Covering a helical face of a phosphotransfer domain

The target is the HPt (histidine-containing phosphotransfer) domain-containing protein of Fulvimarina manganoxydans. HPt domains relay phosphoryl groups in signalling pathways. The surface covered here is built mostly from helices: a greasy centre of leucine, valine, isoleucine and methionine, edged by acidic and polar side chains.

Target sequence: MAKASKKAVVEASGRSVADRPHPMELLSIDASSSPIDLAHLREQTCGDAGLAREVIVMLADQIAMAERQLPSLSPEGRVRLAHGLKGAARNIGAFRLAAAADWMEARPFEADALAAFVGEMDLARQMAVELSRSS

The binder is a minibinder of 86 residues, which meets this surface mainly through its second and third helices.

Starting design: RRRRRRRRRRRRRRRILRTRKASFSSFLAEVNPEGGEKYVEQARRAMDRFAEIVENLEDDDEEEVERKVQTFIRLLIYLVRIASSL

The predicted pose of the binder on its target:
């Protein structure tokens, strides 16, 4: 019988809905995935490379501005920023950034949440810039 | 006959998209224009390109096309609102 131990992997990482994922568990679970899911982006932009490029340029520009403003934002401002980025990220396919933004929104005073959010913003922006160059 | 049906489909979609673009323009006029003017222009350009694509899609499933329109507009709204959060 073939080993179908997907259940064993799930059991090793499984957590109840009541437990909020620890920051390291979120990063560990999704660290192997691309900062932007290109199949999702293609679907959202109707398979049009030009439209995908426009959306990606918008995302990159918004992240760059957000990175510049983040140190001066109040905790409330950071939560609002994280909320907005979560929505945009989910729609584009930047699911790692969306998870970090969700964490930041829920735990705005935790240094690990802020560090993960900043890190994922930078990775998503770098990939967006790379995608905009390759046309 | 296919040519006639394709022309009618394109005209209908153009009419619907004109209404959707007008509503989106009203939304853009309501968001904070200061500091956000660049992002409003980007969103308008993306909306115009999207509308062009949809007008010319060969897909005959009008319900799915409408769903794509709503989903894409929601994406643009999220992107524009990031600038409003700052």
């Amino acid at each position: 019988m073939a080993k179908a131990s997907k259940k064993a992997v799930v059991e090793a990482s499984g957590r109840s809905v009541a437990d909020r994922p620890h920051p390291m568990e979120l990063l560990s679970i999704d660290a192997s995935s691309s900062p932007i899911d290109l199949a999702h982006l293609r679907e959202q932009t109707c398979g049009d490379a030009g439209l995908a490029r426009e959306v990606i340029v918008m995302l990159a520009d918004q992240i760059a501005m957000a990175e510049r403003q983040l140190p001066s934002l109040s905790p409330e401002g950071r939560v609002r920023l994280a909320h907005g980025l979560k929505g945009a990220a989910r729609n584009i396919g930047a699911f790692r950034l969306a998870a970090a933004a969700d964490w930041m929104e829920a735990r705005p005073f935790e240094a690990d949440a802020l560090a993960a959010f900043v890190g994922e913003m930078d990775l998503a922006r770098q990939m967006a810039v790379e995608l905009s160059r390759s046309s | 006959r296919r040519r006639r049906r394709r022309r009618r489909r394109r005209r209908r979609r153009r009419r619907i998209l004109r209404t959707r673009k007008a509503s989106f323009s009203s939304f853009l006029a309501e968001v904070n224009p200061e500091g956000g003017e660049k992002y409003v222009e980007q969103a308008r350009r993306a909306m115009d390109r999207f509308a062009e694509i949809v007008e010319n899609l060969e897909d005959d499933d009008e319900e799915e096309v409408e769903r794509k329109v709503q989903t894409f507009i929601r994406l643009l709204i999220y992107l524009v609102r990031i600038a409003s959060s700052l």

On the target, Leu51, Val55, Met58, Leu59 and Ile92 form much of the greasy centre, with Asp48, Glu54, Asp61 and Gln62 among its polar neighbours. Binder helix 2 brings Tyr39, Arg49, Phe50 and Ile53; helix 3 brings Phe72, Leu75, Tyr78, Leu79 and Ile82. All structures and outcomes here are computed, not measured, and real binding may differ. Each design below altered the working design, meaning the best so far, which at first was the starting design.

The first design carried two substitutions, Arg49 to Trp and Ile82 to Gln. Arg49, on helix 2, formed a salt bridge with target Asp48 and lay over Gly50, Leu51 and Glu54; Ile82, near the end of helix 3, sat against target Gln62, Gly84 and Leu85. Predicted binding was essentially unchanged, and the working design stayed as it was. Trp49 kept the packing but lost the salt bridge, while the Gln82 side chain hydrogen-bonded to the backbone of target Leu81 and Leu85. Gains and losses may have offset each other.

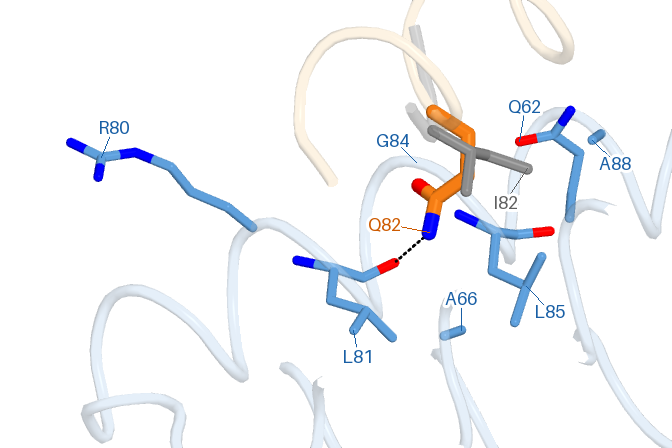
Ile82 to Gln, with the old side chain in gray, the new one in orange and target residues including Gln62, Leu81, Gly84 and Leu85 in blue. Each close-up shows one of several predicted models, with close polar atoms joined by dashes; the discussion ignores those that don't recur across predictions.

The next design combined Tyr39 to Glu with Ile82 to Phe. Tyr39, early in helix 2, rested on target Asp61, Gln62 and Met65; Ile82 had the contacts just described. Computed binding went up, and both substitutions were carried forward. Phe82 held all the isoleucine's contacts and added target Leu81, whereas Glu39 only grazed Met65. The larger aromatic ring probably suits this greasy pocket edge, though the pair was never separated.

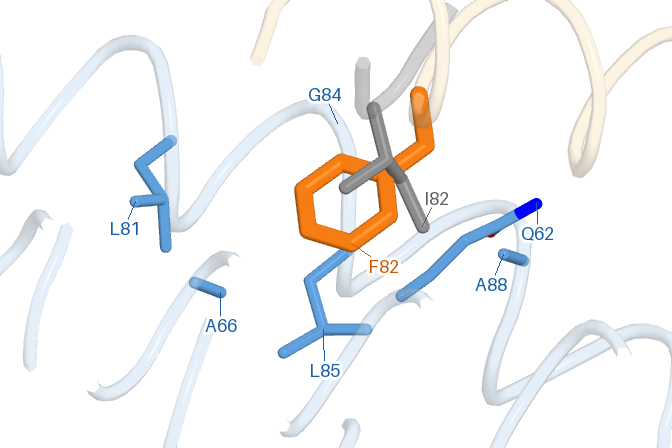
Ile82 to Phe beside target Gln62, Leu81, Gly84 and Leu85.

Ala43 to Arg and Ile53 to Ala came next, both on helix 2. Ala43 lightly touched target Met58, and Ile53 packed against Asp48 and Leu51. Predicted binding was greatly reduced, so neither was kept. Arg43 now lay on Met58, but Ala53 made only slight contact with Cys46 and Asp48. The small alanine probably left the surface near Leu51 poorly covered, although Arg43 may share the blame.

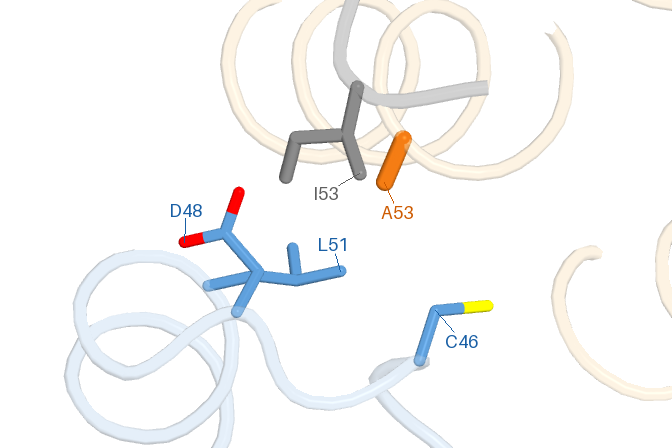
Ile53 to Ala near target Cys46, Asp48 and Leu51.

Another helix 2 pair was Ala43 to Ile with Arg49 to Phe. In the working design Ala43 still brushed Met58, and Arg49 lay on target Gly50 and Leu51. There was no real change in predicted binding, and the working design stood. Ile43 touched Met58 as lightly as alanine had, and Phe49 covered the same two residues as arginine, which fits the flat result.

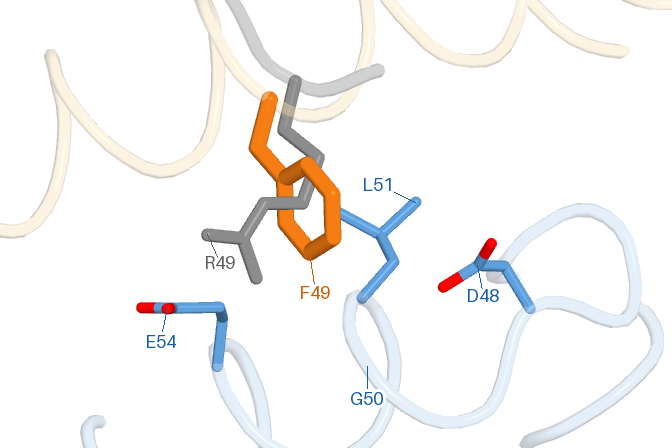
Arg49 to Phe over target Asp48, Gly50, Leu51 and Glu54.

Lys38 to Asn was then paired with Ile53 to Val. Lys38, at the start of helix 2, made a marginal contact with target Asp61; Ile53 packed on Asp48 and Leu51. Computed binding held level, and neither substitution was adopted. Asn38 had no lasting contact, and Val53 kept Asp48 but not Leu51. Valine is only slightly smaller than isoleucine, which may be why so little was lost.

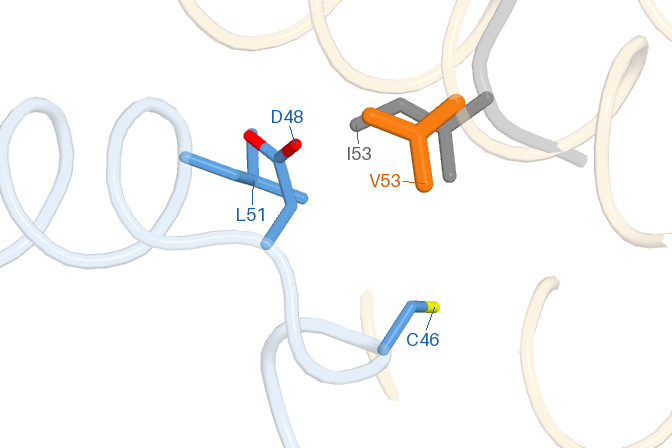
Ile53 to Val near target Cys46, Asp48 and Leu51.

On helix 3, Phe72 to Met was joined with Leu79 to Phe. Phe72 packed on target Leu51 and Val55. Leu79 lay among Met58, Leu59 and Ile92, and its backbone hydrogen-bonded to Gln62. Predicted binding fell sharply, and the working design was retained. Met72 kept both its contacts, but Phe79 touched only Met58 and Gln62, without the backbone hydrogen bond. The bulkier ring seems a poor fit at position 79, though methionine's part remains open.

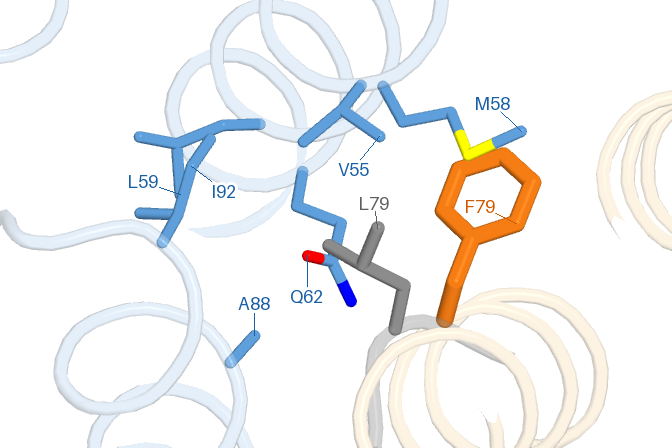
Leu79 to Phe among target Met58, Leu59, Gln62 and Ile92.

Position 79 was altered again, Leu to Arg, together with Glu39 to Asp. Leu79 had the same greasy contacts and backbone hydrogen bond; Glu39 merely skimmed target Met65. The computed result was plainly worse, and nothing was carried forward. Arg79 packed on Met58 and Gln62 and its side chain hydrogen-bonded to the backbone of Met58, but contact with Leu59 and Ile92 was gone. Asp39 reached nothing steadily. A charged side chain probably pays a price in such greasy surroundings.

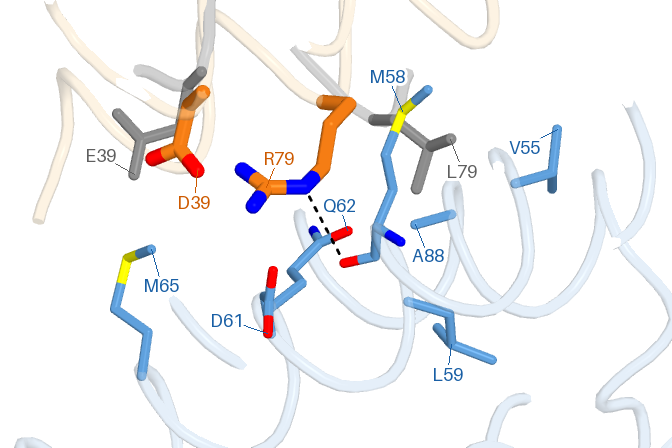
Leu79 to Arg and Glu39 to Asp, with target Met58, Leu59, Asp61 and Gln62.

Ala46 to Lys, on helix 2, accompanied Phe72 to Trp on helix 3. Ala46 just met target Leu51, while Phe72 packed on Leu51 and Val55. Predicted binding was reduced, and the working design remained. Lys46 lay on Glu54 and Met58, and Trp72 kept both of phenylalanine's contacts. Elsewhere, binder Gln42 lost Met58 and Leu75 lost Gln44, but these contacts do not clearly explain the decline.

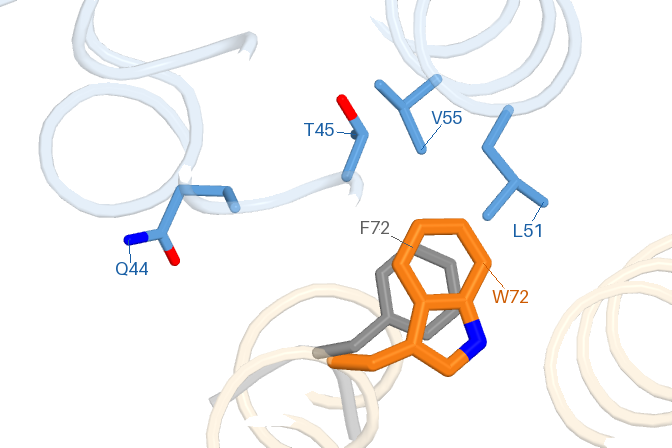
Phe72 to Trp near target Gln44, Thr45, Leu51 and Val55.

Two neighbours on helix 3 changed together: Leu75 to Glu and Leu76 to Tyr. Leu75 sat against target Gln44, Val55, Asn91 and Ile92; Leu76 had slight contact with Met58. Computed binding dropped heavily, and both were set aside. The model no longer placed the binder reliably, so no new contacts can be read. A negative charge against Val55 and Ile92 is a likely cause, but the tyrosine cannot be excluded.

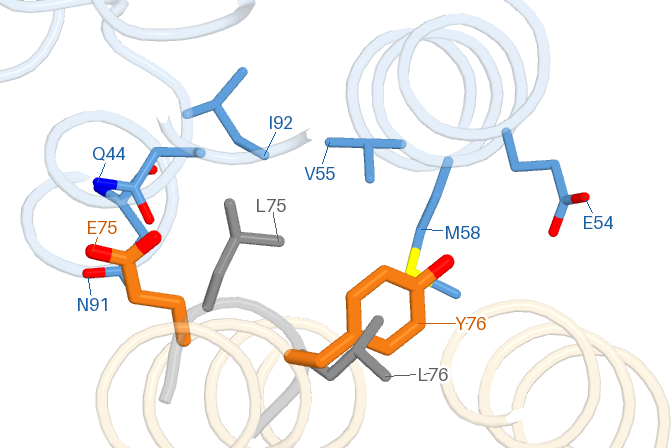
Leu75 to Glu and Leu76 to Tyr, with target Gln44, Val55, Met58 and Ile92.

Ile53 to Glu and Leu75 to Pro followed. Ile53 packed on target Asp48 and Leu51, and Leu75 on Gln44, Val55, Asn91 and Ile92. The outcome was a large loss in predicted binding, leaving the working design in place. Glu53 faced the like charge of Asp48, and Pro75 kept only Asn91. Charge repulsion and proline's tendency to disrupt helices could both have contributed.

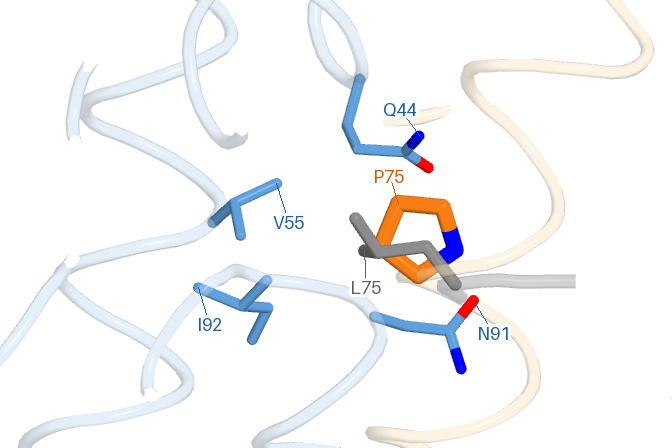
Leu75 to Pro near target Gln44, Val55, Asn91 and Ile92.

A milder substitution at the same place, Leu75 to Ile, came with Arg1 to Met. Leu75 had its usual four target neighbours; Arg1, in the loop at the start of the chain, had none. Predicted binding was about the same, and neither was adopted. Ile75 held Gln44, Asn91 and Ile92 but not Val55, and Met1 still touched nothing. Isoleucine's similar size and greasiness probably account for this.

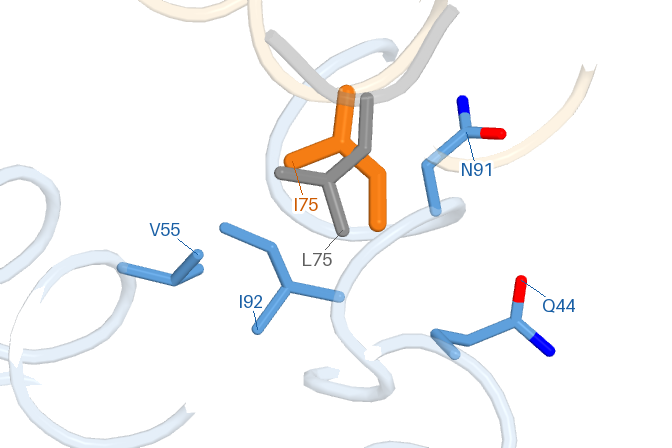
Leu75 to Ile near target Gln44, Val55, Asn91 and Ile92.

Phe72 to Glu and Phe82 to Tyr were tried together on helix 3. Phe72 packed on target Leu51 and Val55, and Phe82 on Gln62, Leu81, Gly84 and Leu85. Computed binding went far down, so both phenylalanines stayed. Glu72 scarcely met Gln44, Leu51 or Val55. Tyr82 packed on Gln62, Ala66 and Leu81, and its side chain hydrogen-bonded to the backbone of Ala66. The charge placed against greasy Leu51 and Val55 is the likelier fault, though this is not isolated.

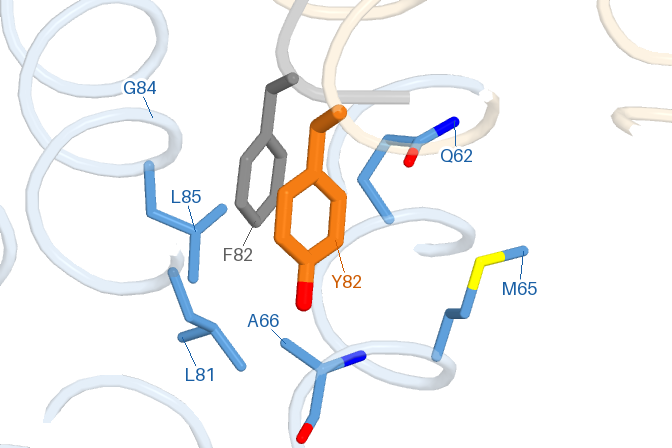
Phe82 to Tyr beside target Gln62, Ala66, Leu81 and Leu85.

Helix 2 then received Glu39 to Lys and Phe50 to Arg. Glu39 had its faint contact with target Met65, and Phe50 packed on Cys46 and Leu51. Predicted binding was much reduced, and the working design held. Lys39 gained a salt bridge with Asp61. Arg50 kept Leu51 and its side chain hydrogen-bonded to the backbone of Gln44, but it lost Cys46. Exchanging an aromatic ring for a charge probably cost more than the new polar contacts returned.

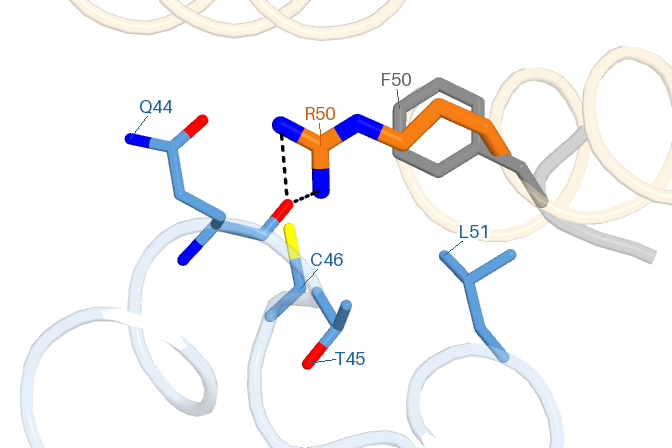
Phe50 to Arg near target Gln44, Thr45, Cys46 and Leu51.

Arg49 to His on helix 2 was paired with Tyr78 to Ser on helix 3. Arg49 lay on target Gly50 and Leu51; Tyr78 covered Gly87, Ala88 and Asn91. Predicted binding improved, and both substitutions joined the working design. His49 packed on Gly50, Leu51 and Glu54 and hydrogen-bonded to Glu54, while Ser78 kept Ala88 and hydrogen-bonded to Asn91. The new polar contacts may explain the gain, but the share of each substitution is unknown.

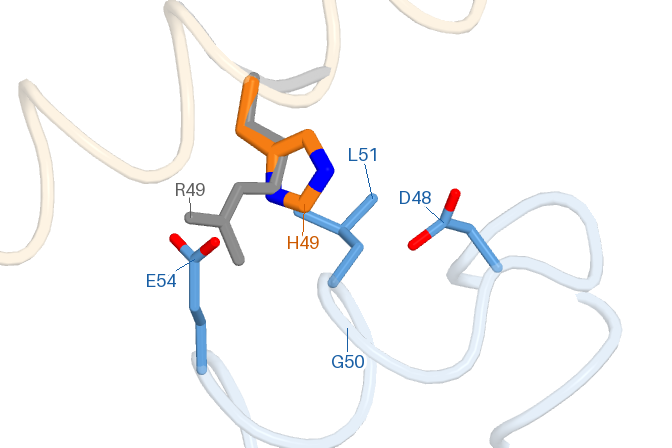
Arg49 to His near target Asp48, Gly50, Leu51 and Glu54.

Ile53 to Thr was next, alongside Val69 to Ala. Ile53 packed on target Asp48 and Leu51, while Val69, on helix 3, had no steady contact with the target. Computed binding was flat, and neither was kept. Thr53 gave up Leu51 but hydrogen-bonded to Asp48, as did His49; Ala69 touched nothing. The polar gain may have balanced the lost greasy contact.

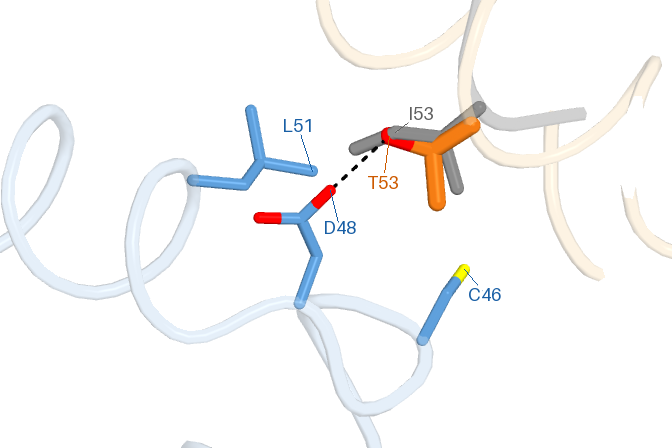
Ile53 to Thr, in the design with Val69 to Ala, near target Cys46, Asp48 and Leu51.

Ile53 to Thr returned with a different partner, Arg74 to Asp on helix 3. Ile53 made the same contacts as before, and Arg74 only brushed target Asn91. Again predicted binding was about equal, and the working design stood. Thr53 repeated its hydrogen bond to Asp48, and Asp74 brushed Asn91 just as lightly. The same balance of polar gain and greasy loss is plausible.

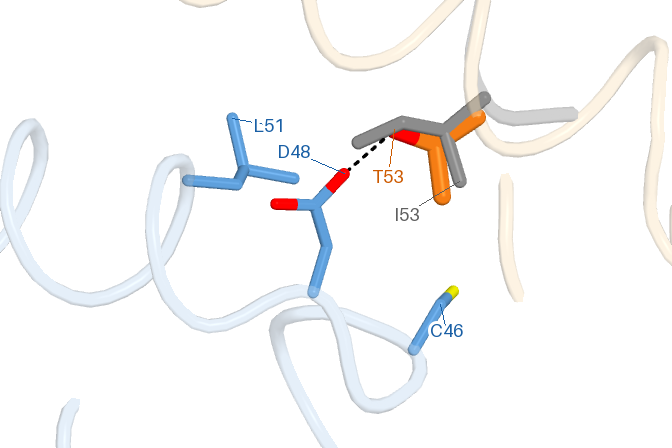
Ile53 to Thr, in the design with Arg74 to Asp, near target Cys46, Asp48 and Leu51.

Val40 to Lys and Ser85 to Val lay at the margins, on helix 2 and at the end of helix 3. Neither original residue had a steady target contact. Predicted binding did not move appreciably, and neither was carried forward. Lys40 remained free of the target, and Val85 only skimmed Gln69, in keeping with positions that contribute little directly.

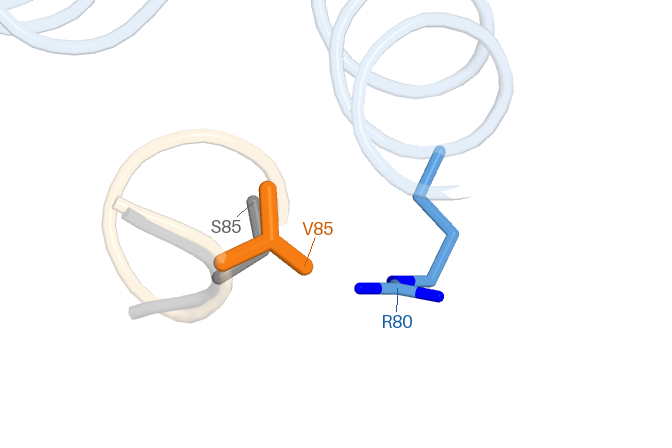
Ser85 to Val, with target Arg80.

Phe72 to Leu and Leu75 to Tyr came as a pair on helix 3. Phe72 packed on target Leu51 and Val55; Leu75 met Gln44, Val55, Asn91 and Ile92. Computed binding went down, and the working design was left as it was. Leu72 merely grazed Val55. Tyr75 packed on Val55, Ala88, Asn91 and Ile92, and its side chain hydrogen-bonded to the backbone of Val55. Leucine's smaller, non-aromatic side chain may cover Leu51 less well, but the tyrosine could also have disturbed the fit.

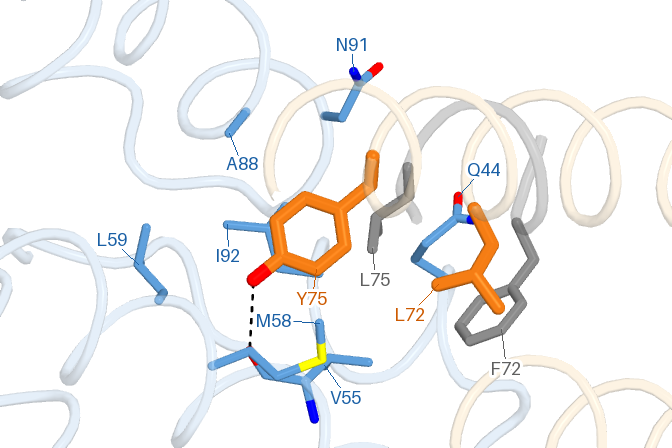
Leu75 to Tyr and Phe72 to Leu, with target Leu51's neighbour Val55 and with Met58, Asn91 and Ile92.

The best design overall was therefore the one carrying Tyr39 to Glu, Arg49 to His, Tyr78 to Ser and Ile82 to Phe, with predicted binding better than that of the starting design.

Final design: RRRRRRRRRRRRRRRILRTRKASFSSFLAEVNPEGGEKEVEQARRAMDHFAEIVENLEDDDEEEVERKVQTFIRLLISLVRFASSL

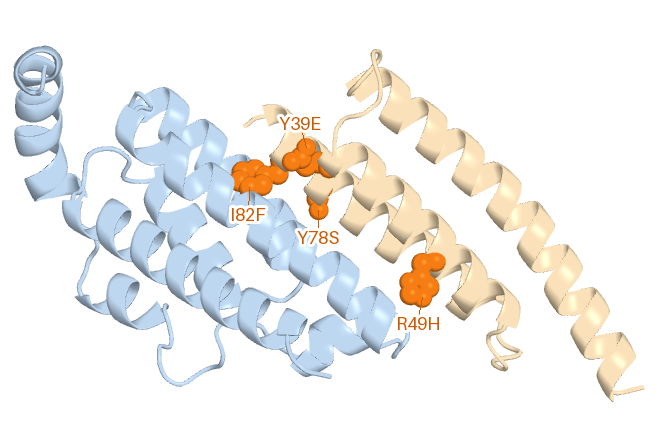
The whole final complex, with the target in pale blue, the binder in pale orange and the side chains that differ from the start as orange spheres.

The predictions favor a binder that fills the target's greasy centre with well-fitted, uncharged side chains. Leucine at 75 and 79 serves the surface around Val55, Met58, Leu59 and Ile92; isoleucine was tolerated at 75, while designs with glutamate, proline or tyrosine there, or with phenylalanine or arginine at 79, all lost ground. Phenylalanine is favored at 72, against Leu51 and Val55, since every design that replaced it did worse, though always with a second substitution present. Phenylalanine at 50 also looks worth keeping, on the evidence of a single pair. Position 53, beside Asp48 and Leu51, accepts isoleucine, valine or threonine; alanine and glutamate appeared only in designs that fell sharply. At 82, phenylalanine came with a gain, and glutamine in place of the original isoleucine was neutral. Position 49, at the polar rim, is forgiving: tryptophan and phenylalanine changed little, and histidine, near Glu54, came with a gain, as did serine at 78, near Asn91. What to avoid, above all, is a charge facing the greasy centre, a negative charge near Asp48, or a proline within the contacting helix. Because substitutions came in pairs, these remain leanings, not proofs.